# Nanobody variants against a bacterial protein tyrosine phosphatase

The target is a bacterial protein tyrosine phosphatase.

Target sequence: MSTEPKIRILYLCTGNSCRSQMAEAWTNHLKGHLIEARSAGVTPHGLDPGAVKAMAEAGLDISGQSSKDVDTLEHLEFDYVITLCDNAQRACPVFPAKTRVLHLPFDDPPRLAASARTEEEAMMHYRRVRDEIKAFVEKLPEVLTRDE

Starting nanobody sequence: EVQLVESGGGLVQPGGSLRLSCAASGRISDFMIMAWYRQAPGKGRELVAGISFGGSAEYADSVKGRFTISRDNAKNTLYLQMNSLRPEDTAVYYCAADEGLVEVLGGGWGENPRYWGQGTLVTVSS

The two are predicted to dock like this:
């Protein structure tokens, strides 16, 4: 079966529990005709239930996605790696020279939720970051490549 | 063409505060990154603080806890609140922005953003 080449993006977080899972899901949902997205963590923690709930509220079921170590994806080639937090950026493994490593941090919903007074307040952090990531994905692929 | 114009620099005593503003000709909600850099006499230009499309902020260690970067999309303005100023903060401060993501080249926000303001002088002296 012949398919047109897609842009291959890896989203990288520390835990691969929330932000990178959201980014993977939004990208494949909104831009799947142009982009194949994966996600990974440098120290995976498991899929965050708050992320699952927030994405389900937006109509996307990510409960089948997994939190995984970036080393398990070393056999795959990516055009872009996008690190979504400072720790992932600092701990990012070396990629082949053809892969562009880019950085776009988002706030950490699990960390912000830990200081929330109510569950409603906690979920507002997840929803905000979910929607910010969606807005970023809507700008793909143009923001990856700029005329020089 | 994006134009960035800084304001708010000036002379201040050690321990004082200043708030820098950066007005942009394009919509700042379209920038993937905006940042403040500074250049002291005889030194290279250095990143002070950066803010991403999603509003996440990063700071140089030398200013962490004293400076706050923020964006106001409605006012189309980037800010730098500088508290507890020290003589070593004396520099020309530059607003910078890029519409695309920047490469990671050894940490932080990578290389130079595409767009730069003319700078505003901050002098911390008794």
């Amino acid at each position: 079966m012949s398919t047109e080449p897609k842009i291959r993006i890896l989203y990288l977080c520390t835990g691969n529990s929330c932000r990178s899972q959201m980014a993977e899901a939004w990208t494949n949902h909104l831009k799947g005709h142009l982009i194949e997205a994966r996600s990974a963590g440098v120290t995976p923690h498991g899929l965050d239930p708050g992320a699952v709930k927030a994405m389900a509220e937006a109509g996307l079921d990510i409960s089948g996605q997994s939190s995984k170590d970036v080393d398990t994806l070393e056999h795959l080639e990516f055009d872009y790696v996008i690190t979504l937090c400072d720790n992932a950026q600092r701990a990012c493994p070396v990629f082949p020279a053809k892969t562009r490593v880019l950085h776009l941090p988002f706030d950490d919903p699990p960390r912000l939720a830990a200081s929330a007074r109510t569950e409603e307040e906690a979920m507002m952090h997840y929803r905000r970051v979910r929607d910010e990531i969606k807005a970023f994905v809507e700008k793909l692929p143009e923001v990856l490549t700029r005329d020089e | 063409e994006v134009q960035l114009v800084e304001s708010g620099g000036g002379l201040v005593q050690p321990g004082g505060s200043l708030r820098l503003s950066c007005a942009a000709s394009g919509r700042i909600s379209d920038f993937m990154i905006m940042a403040w850099y500074r250049q002291a006499p005889g030194k290279g230009r250095e990143l002070v603080a950066g803010i991403s499309f999603g509003g996440s902020a990063e700071y140089a260690d030398s200013v962490k806890g004293r400076f706050t970067i923020s964006r106001d999309n409605a006012k189309n303005t980037l800010y730098l609140q500088m508290n507890s100023l020290r003589p070593e903060d004396t520099a020309v401060y530059y607003c910078a922005a890029d519409e695309g993501l920047v490469e990671v080249l050894g940490g932080g926000w990578g290389e130079n953003p595409r767009y730069w303001g003319q700078g505003t002088l901050v002098t911390v002296s008794s």

Every structure and every effect on binding described here comes from computation rather than experiment.

## 1. Positions 32, 53 and 101

With the binder edits M32->W, F53->K and L101->W, the first design underperforms the starting sequence in silico by a wide margin. Originally, all three residues pack against target F136, with M32 also covering target K139 and V143, F53 covering target A135 and K139, and L101 reaching target L102 and L104. The variant cannot be placed reliably on the target. Added bulk or charge may disrupt this largely nonpolar patch, but no single edit can be blamed. The starting sequence remains the incumbent, the best design so far and the basis for the next.

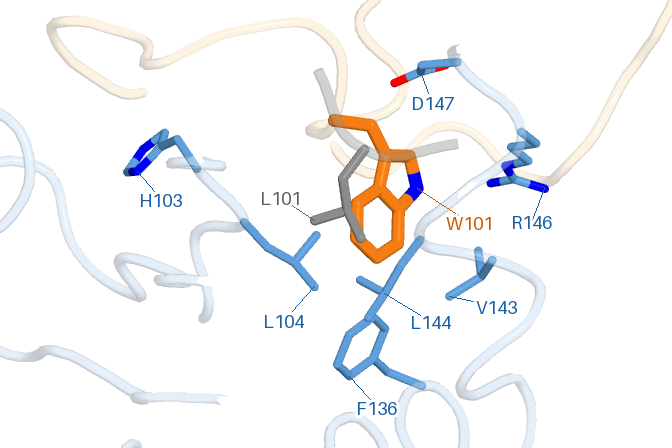
Binder edit L101->W, with the old side chain in gray, the new one in orange, and target residues including L104, F136 and V143 in blue. Here and below, any dashes link polar atoms that lie close in one sampled model; only those that persist from model to model count as bonds in the text.

## 2. Positions 54, 99 and 115

Together, G54->R, E99->D and Y115->F are expected to reduce affinity sharply. In the incumbent, G54 only grazes target F106, R128 and E132, E99 brushes target V143, and Y115 has no stable partner. Such sparse contacts do not explain the loss, and the variant yields no dependable binding model. One possibility is that position 54 has too little room for arginine.

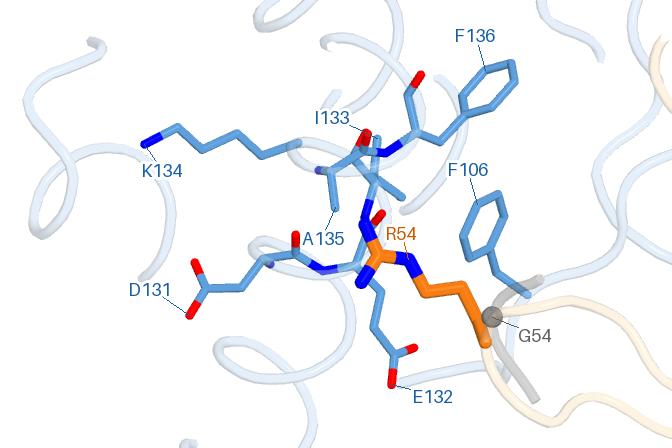
G54->R near target F106, E132 and A135, with the variant superimposed on the incumbent's pose.

## 3. Position 108

For G108->R alone, the predicted effect is strongly negative. This CDR3 glycine lies just within reach of target Q89, whereas the arginine makes no lasting contact. The neighboring binder residue W109 also loses its packing against target P105, suggesting that in this sequence context the edit disturbs the surrounding loop.

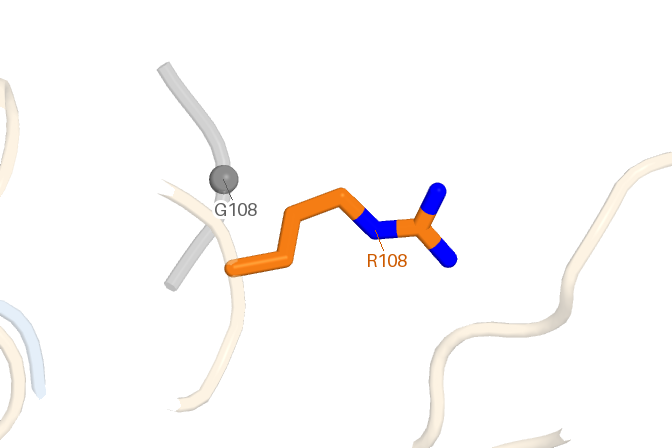
G108->R, with no target residue near enough to be drawn.

## 4. Position 32

The single edit M32->G is expected to reduce affinity greatly. Methionine at this CDR1 position rests against target F136, K139 and V143, and without it no credible arrangement of the complex emerges. Glycine removes the nonpolar side chain and makes the backbone more flexible, either of which could undermine this part of the interface.

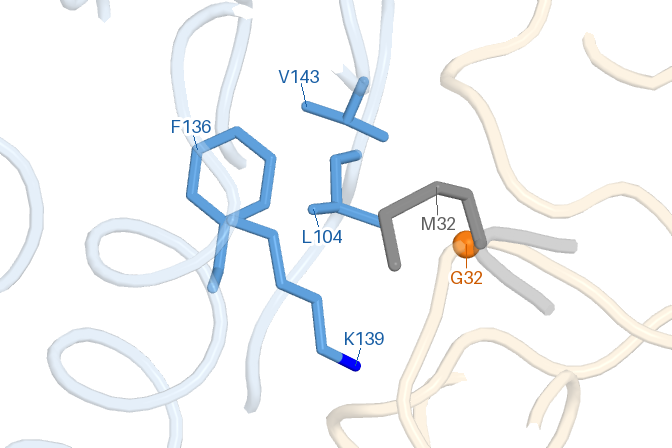
M32->G beside target L104, F136, K139 and V143.

## 5. Positions 56 and 58

A design carrying S56->W and E58->V in CDR2 underperforms heavily in silico. Serine packs against target P105 and F106, while tryptophan shifts to target D86 and P105. Valine removes the unfavorable proximity of binder E58 to acidic target D86, but also gives up packing there and a hydrogen bond to target H103. Losing these contacts may outweigh the relief of repulsion, although the two edits cannot be separated.

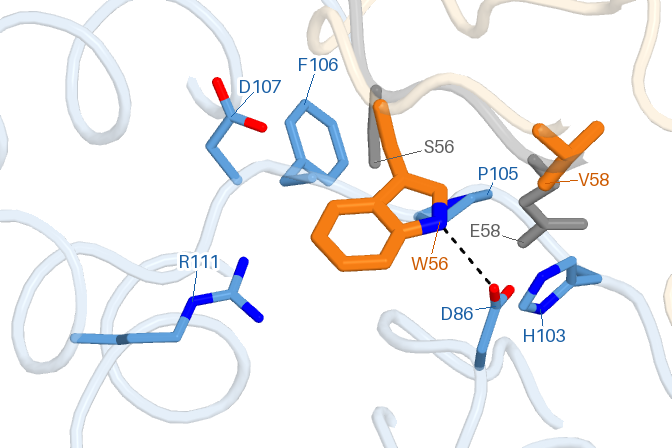
S56->W and E58->V with target D86, H103, P105 and F106.

## 6. Positions 98 and 114

The charge reversals D98->K and R114->E have a large negative predicted effect. In the incumbent's CDR3, D98 forms a salt bridge with target R146, and R114 makes only glancing contact with target R146 and D147. The variant's binding geometry is uncertain. Lysine cannot preserve a salt bridge to arginine, which is a plausible cause, though the other edit may contribute.

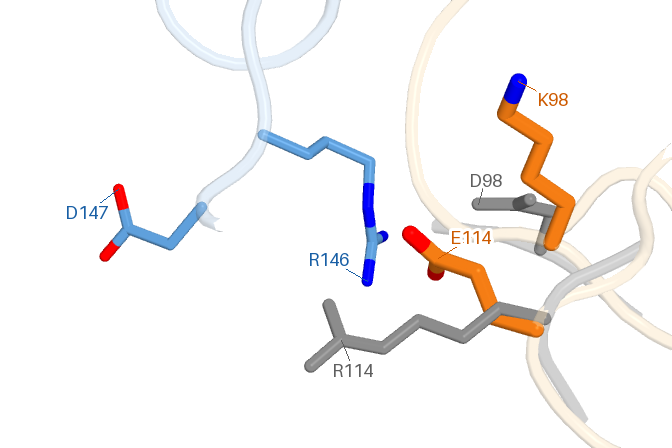
D98->K and R114->E near target R146 and D147, with the variant overlaid on the incumbent's pose.

## 7. Positions 101 and 108

Combining L101->I with G108->L is expected to reduce affinity substantially. Isoleucine retains the packing against target L102, L104 and F136 and the backbone hydrogen bond to target V143, and adds packing on that valine. The new leucine at 108 finds no stable partner. Elsewhere, binder E103 stops packing against target R100, and binder W109 against target P105. The latter loss echoes design 3, which points tentatively to position 108 without clearing the isoleucine.

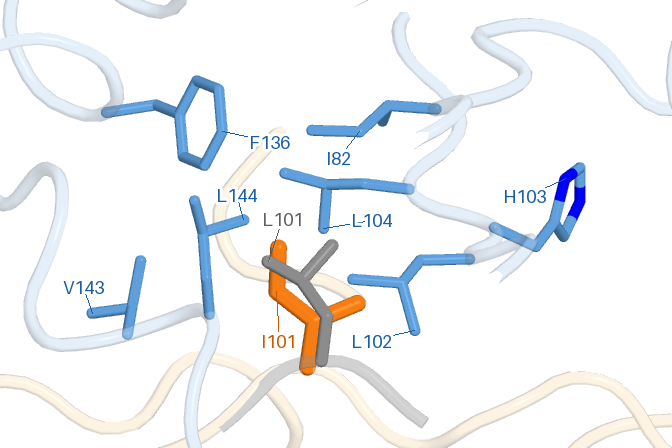
L101->I among target I82, L102, L104, F136 and V143.

## 8. Positions 98 and 100

With D98->Y and G100->D, the design underperforms the incumbent severely in silico. Tyrosine lacks the charge that pairs binder D98 with target R146, and aspartate introduces a charge where G100 skims nonpolar target V143. Either could be costly, but the modelled complex is too uncertain to distinguish them. As in design 6, removal of D98 accompanies a large loss without being isolated.

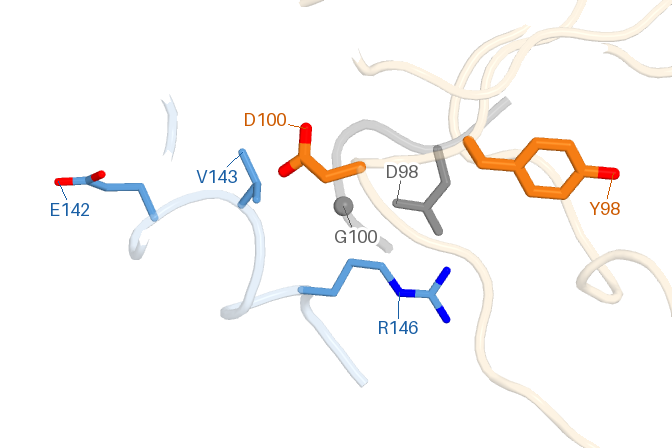
D98->Y and G100->D beside target E142, V143 and R146.

## 9. Position 53

The predicted effect of F53->L is negative. The CDR2 phenylalanine spans A135, F136 and K139 on a target helix, whereas leucine reaches only F136. A new backbone hydrogen bond between binder G54 and target D107 apparently does not compensate. Both side chains are hydrophobic, so the breadth of the aromatic ring probably matters here.

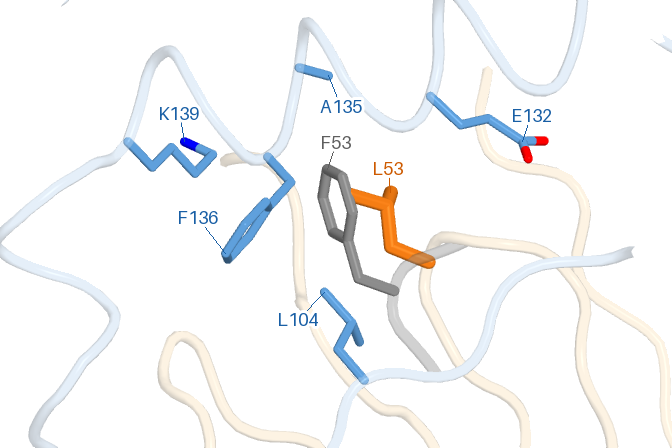
F53->L facing target A135, F136 and K139.

## 10. Position 104

V104->I, in CDR3, is expected to reduce affinity. Valine packs against target Q89, V101, L102 and H103, and its backbone hydrogen bonds to that of target V101. Isoleucine keeps all of this and also reaches target T83, so the contacts do not explain the decline. The extra carbon may crowd an already close fit.

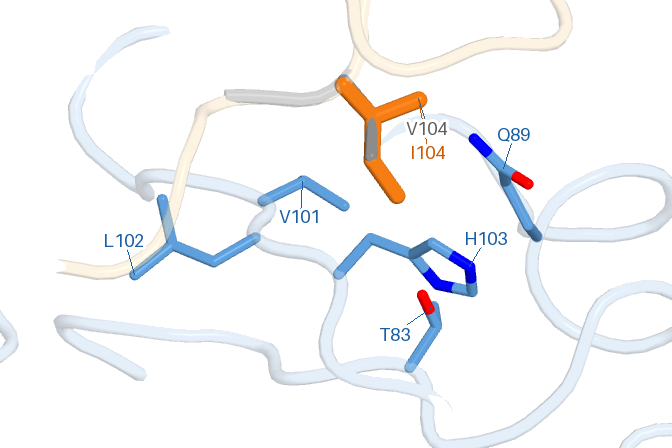
V104->I alongside target T83, Q89, V101, L102 and H103.

## 11. Position 56

The design with S56->T outperforms the incumbent in silico. Threonine preserves serine's packing against target P105 and F106 and extends it to target D107, hydrogen bonding to both the backbone and the side chain of that residue. Its methyl group may help orient the hydroxyl toward this target loop.

Nearby contacts also shift. Binder M32 and F53 gain packing against target L104, and binder E58 gains a hydrogen bond to the backbone of target D86. In exchange, F53 leaves target A135 and K139, and binder D30 loses its salt bridge to that lysine. This design becomes the incumbent.

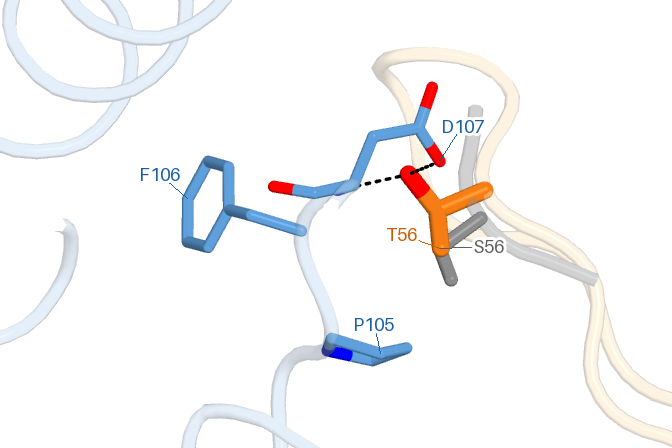
S56->T next to target P105, F106 and D107.

## 12. Position 52

For S52->N, the predicted effect is essentially neutral. Asparagine keeps the CDR2 serine's hydrogen bond to the backbone of target P105 but loses the packing there. Binder W109 gains a hydrogen bond to the backbone of target H103, while binder F53 stops packing against target L104. These changes may roughly cancel, and the incumbent keeps S52.

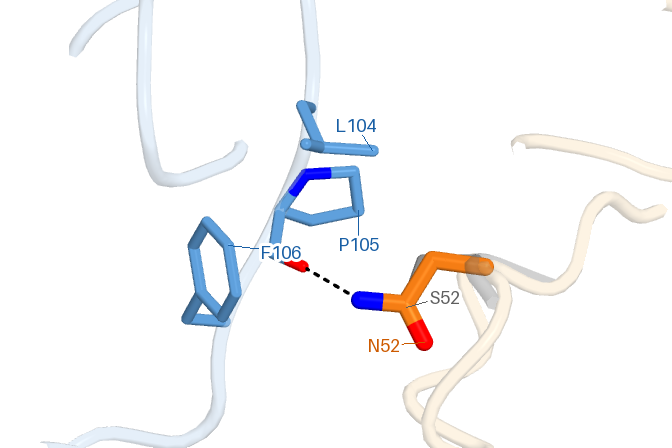
S52->N with target L104, P105 and F106.

## 13. Position 58

E58->R is expected to reduce affinity sharply. Despite its like charge, glutamate packs against target D86 and hydrogen bonds to its backbone, while also packing against target H103 and P105 and hydrogen bonding to the histidine. Arginine trades this network for a salt bridge with target D86 and a hydrogen bond to target Q89. The salt bridge between binder framework residue D61 and target R90 also disappears. Glutamate's fit seems to matter more than local charge complementarity.

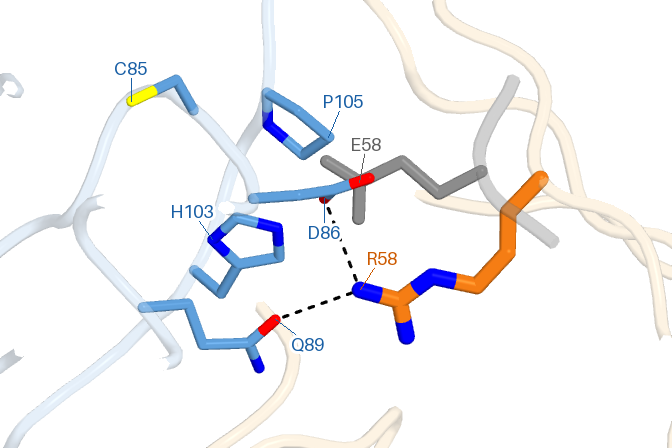
E58->R among target D86, Q89, H103 and P105.

## 14. Positions 56 and 99

Pairing T56->M with E99->K gives a design that underperforms in silico. Methionine still packs along target P105, F106 and D107, but has no hydroxyl to maintain threonine's hydrogen bonds. Binder E99 forms a salt bridge with target R146 in this incumbent, whereas lysine merely brushes target V143. Both edits remove polar interactions, so either could account for the decline.

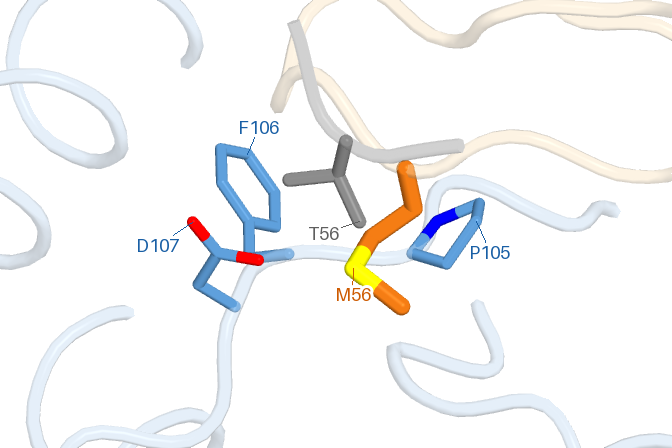
T56->M beside target P105, F106 and D107.

## 15. Positions 113 and 114

P113->Y and R114->K together have a positive predicted effect. Neither proline nor tyrosine at CDR3 position 113 engages the target consistently. Binder R114 lies close to the like charge of target R146, while lysine makes only slight contact with target D147. Reduced repulsion is a reasonable inference, though replacing proline could also alter the loop. Both edits join T56 in the new incumbent.

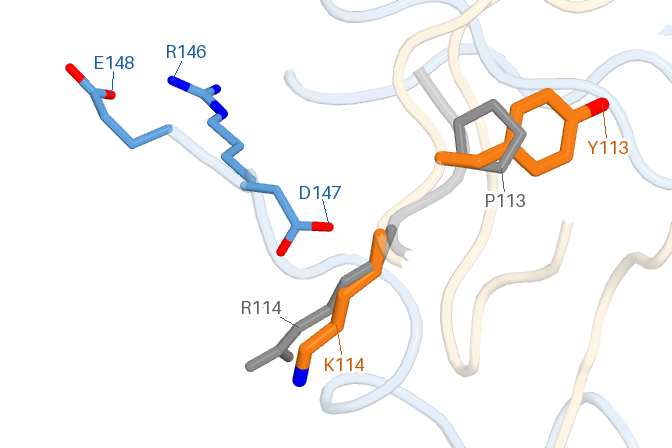
P113->Y and R114->K with target R146, D147 and E148.

## 16. Position 104

With V104->E, the design underperforms in silico by a large margin. Valine's packing against target Q89 and the strand from V101 to H103 is lost, along with its backbone hydrogen bond. Glutamate retains only marginal contact with target Q89 and V101. Taken with design 10, this suggests a site that suits a compact nonpolar side chain and tolerates charge less well than extra bulk.

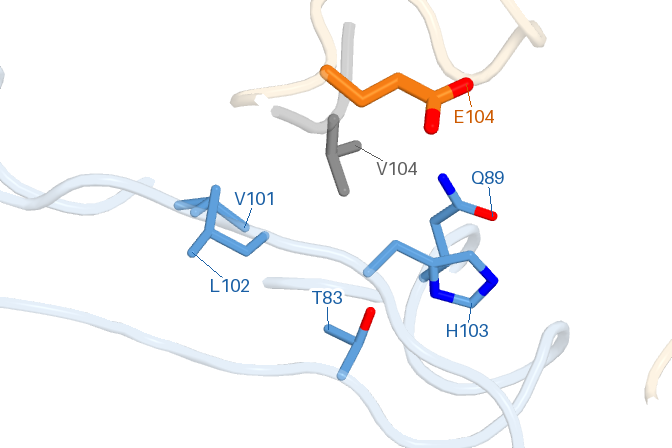
V104->E near target Q89, V101, L102 and H103.

## 17. Positions 32, 108 and 113

The combination of M32->L, G108->R and Y113->W is expected to enhance affinity. Leucine keeps methionine's packing against target F136, K139 and V143, though not target L104. Arginine loses the hydrogen bond from the G108 backbone to target Q89, but the backbone of binder W109 now supplies one. Position 113 still has no consistent partner. Elsewhere, binder F53 gains packing against target E132, and binder E103 loses it against target R100.

No individual edit can be credited. Unlike in design 3, W109 stays on target P105, so the effect of R108 may depend on the surrounding sequence, or the other edits may outweigh its cost. All three pass into the incumbent.

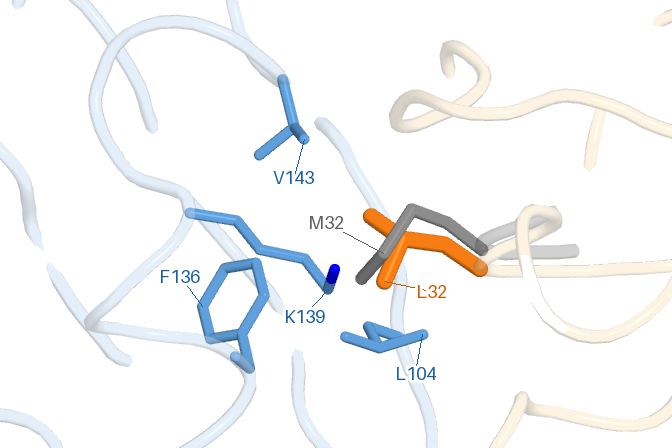
M32->L facing target L104, F136, K139 and V143.

## 18. Positions 108 and 111

R108->Y and E111->L leave predicted affinity about unchanged. Tyrosine, like arginine, only grazes target Q89, and neither residue at 111 holds a contact with the target. Binder E103 gains packing against target L102 without evident benefit. Both edited side chains appear peripheral in this context, and the incumbent stands.

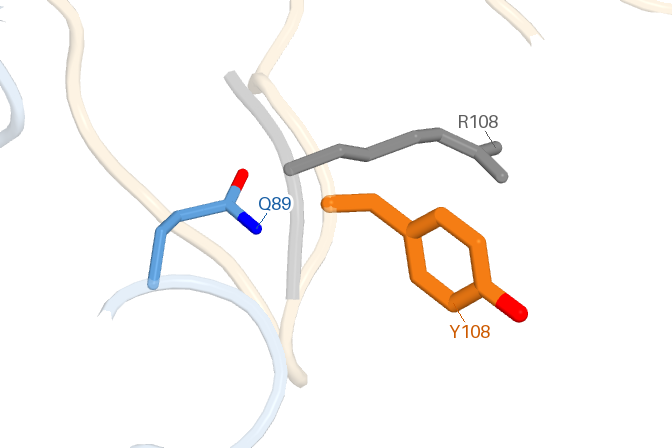
R108->Y beside target Q89.

## The best design and the target's preferences

Design 17 is the best overall and far outperforms the starting nanobody in silico. It differs from that sequence by M32->L, S56->T, G108->R, P113->W and R114->K, and its interface is predicted with confidence.

Final sequence: EVQLVESGGGLVQPGGSLRLSCAASGRISDFLIMAWYRQAPGKGRELVAGISFGGTAEYADSVKGRFTISRDNAKNTLYLQMNSLRPEDTAVYYCAADEGLVEVLGGRWGENWKYWGQGTLVTVSS

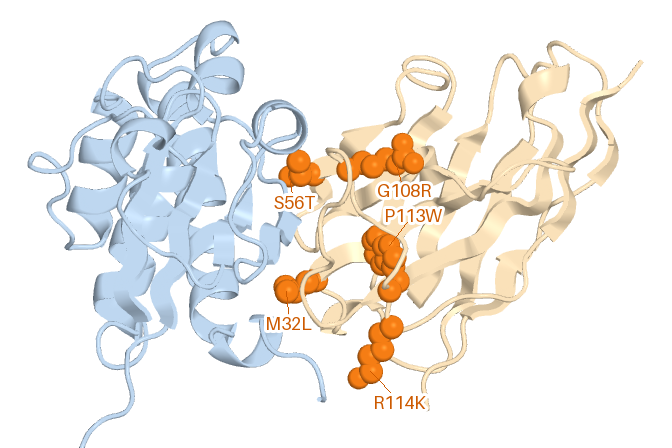
The final complex, with the target in pale blue, the binder in pale orange, and side chains that differ from the start as orange spheres.

The predictions favor a hydrophobic cluster around target F136, formed by leucine or methionine at binder position 32, an aromatic ring at 53 and leucine at 101. Along the target strand from V101 to H103, they favor valine at binder position 104. Binder W109 packs against target H103 and P105, and CDR3 edits that displace it from the proline accompany large predicted losses.

Around this core, the predictions favor specific polar partners: serine or asparagine at binder position 52 for the backbone of target P105, threonine at 56 for target D107, and glutamate at 58 for target H103 and the D86 backbone. Combined edits also support, less directly, keeping binder D98 paired with target R146 and keeping positive charge away from that arginine.

The clearest things to avoid in the binder are glycine at 32, a smaller aliphatic residue at 53, arginine at 58, and added bulk or negative charge at 104. Large side chains at 56 also appear disfavored, though they occur only alongside other edits.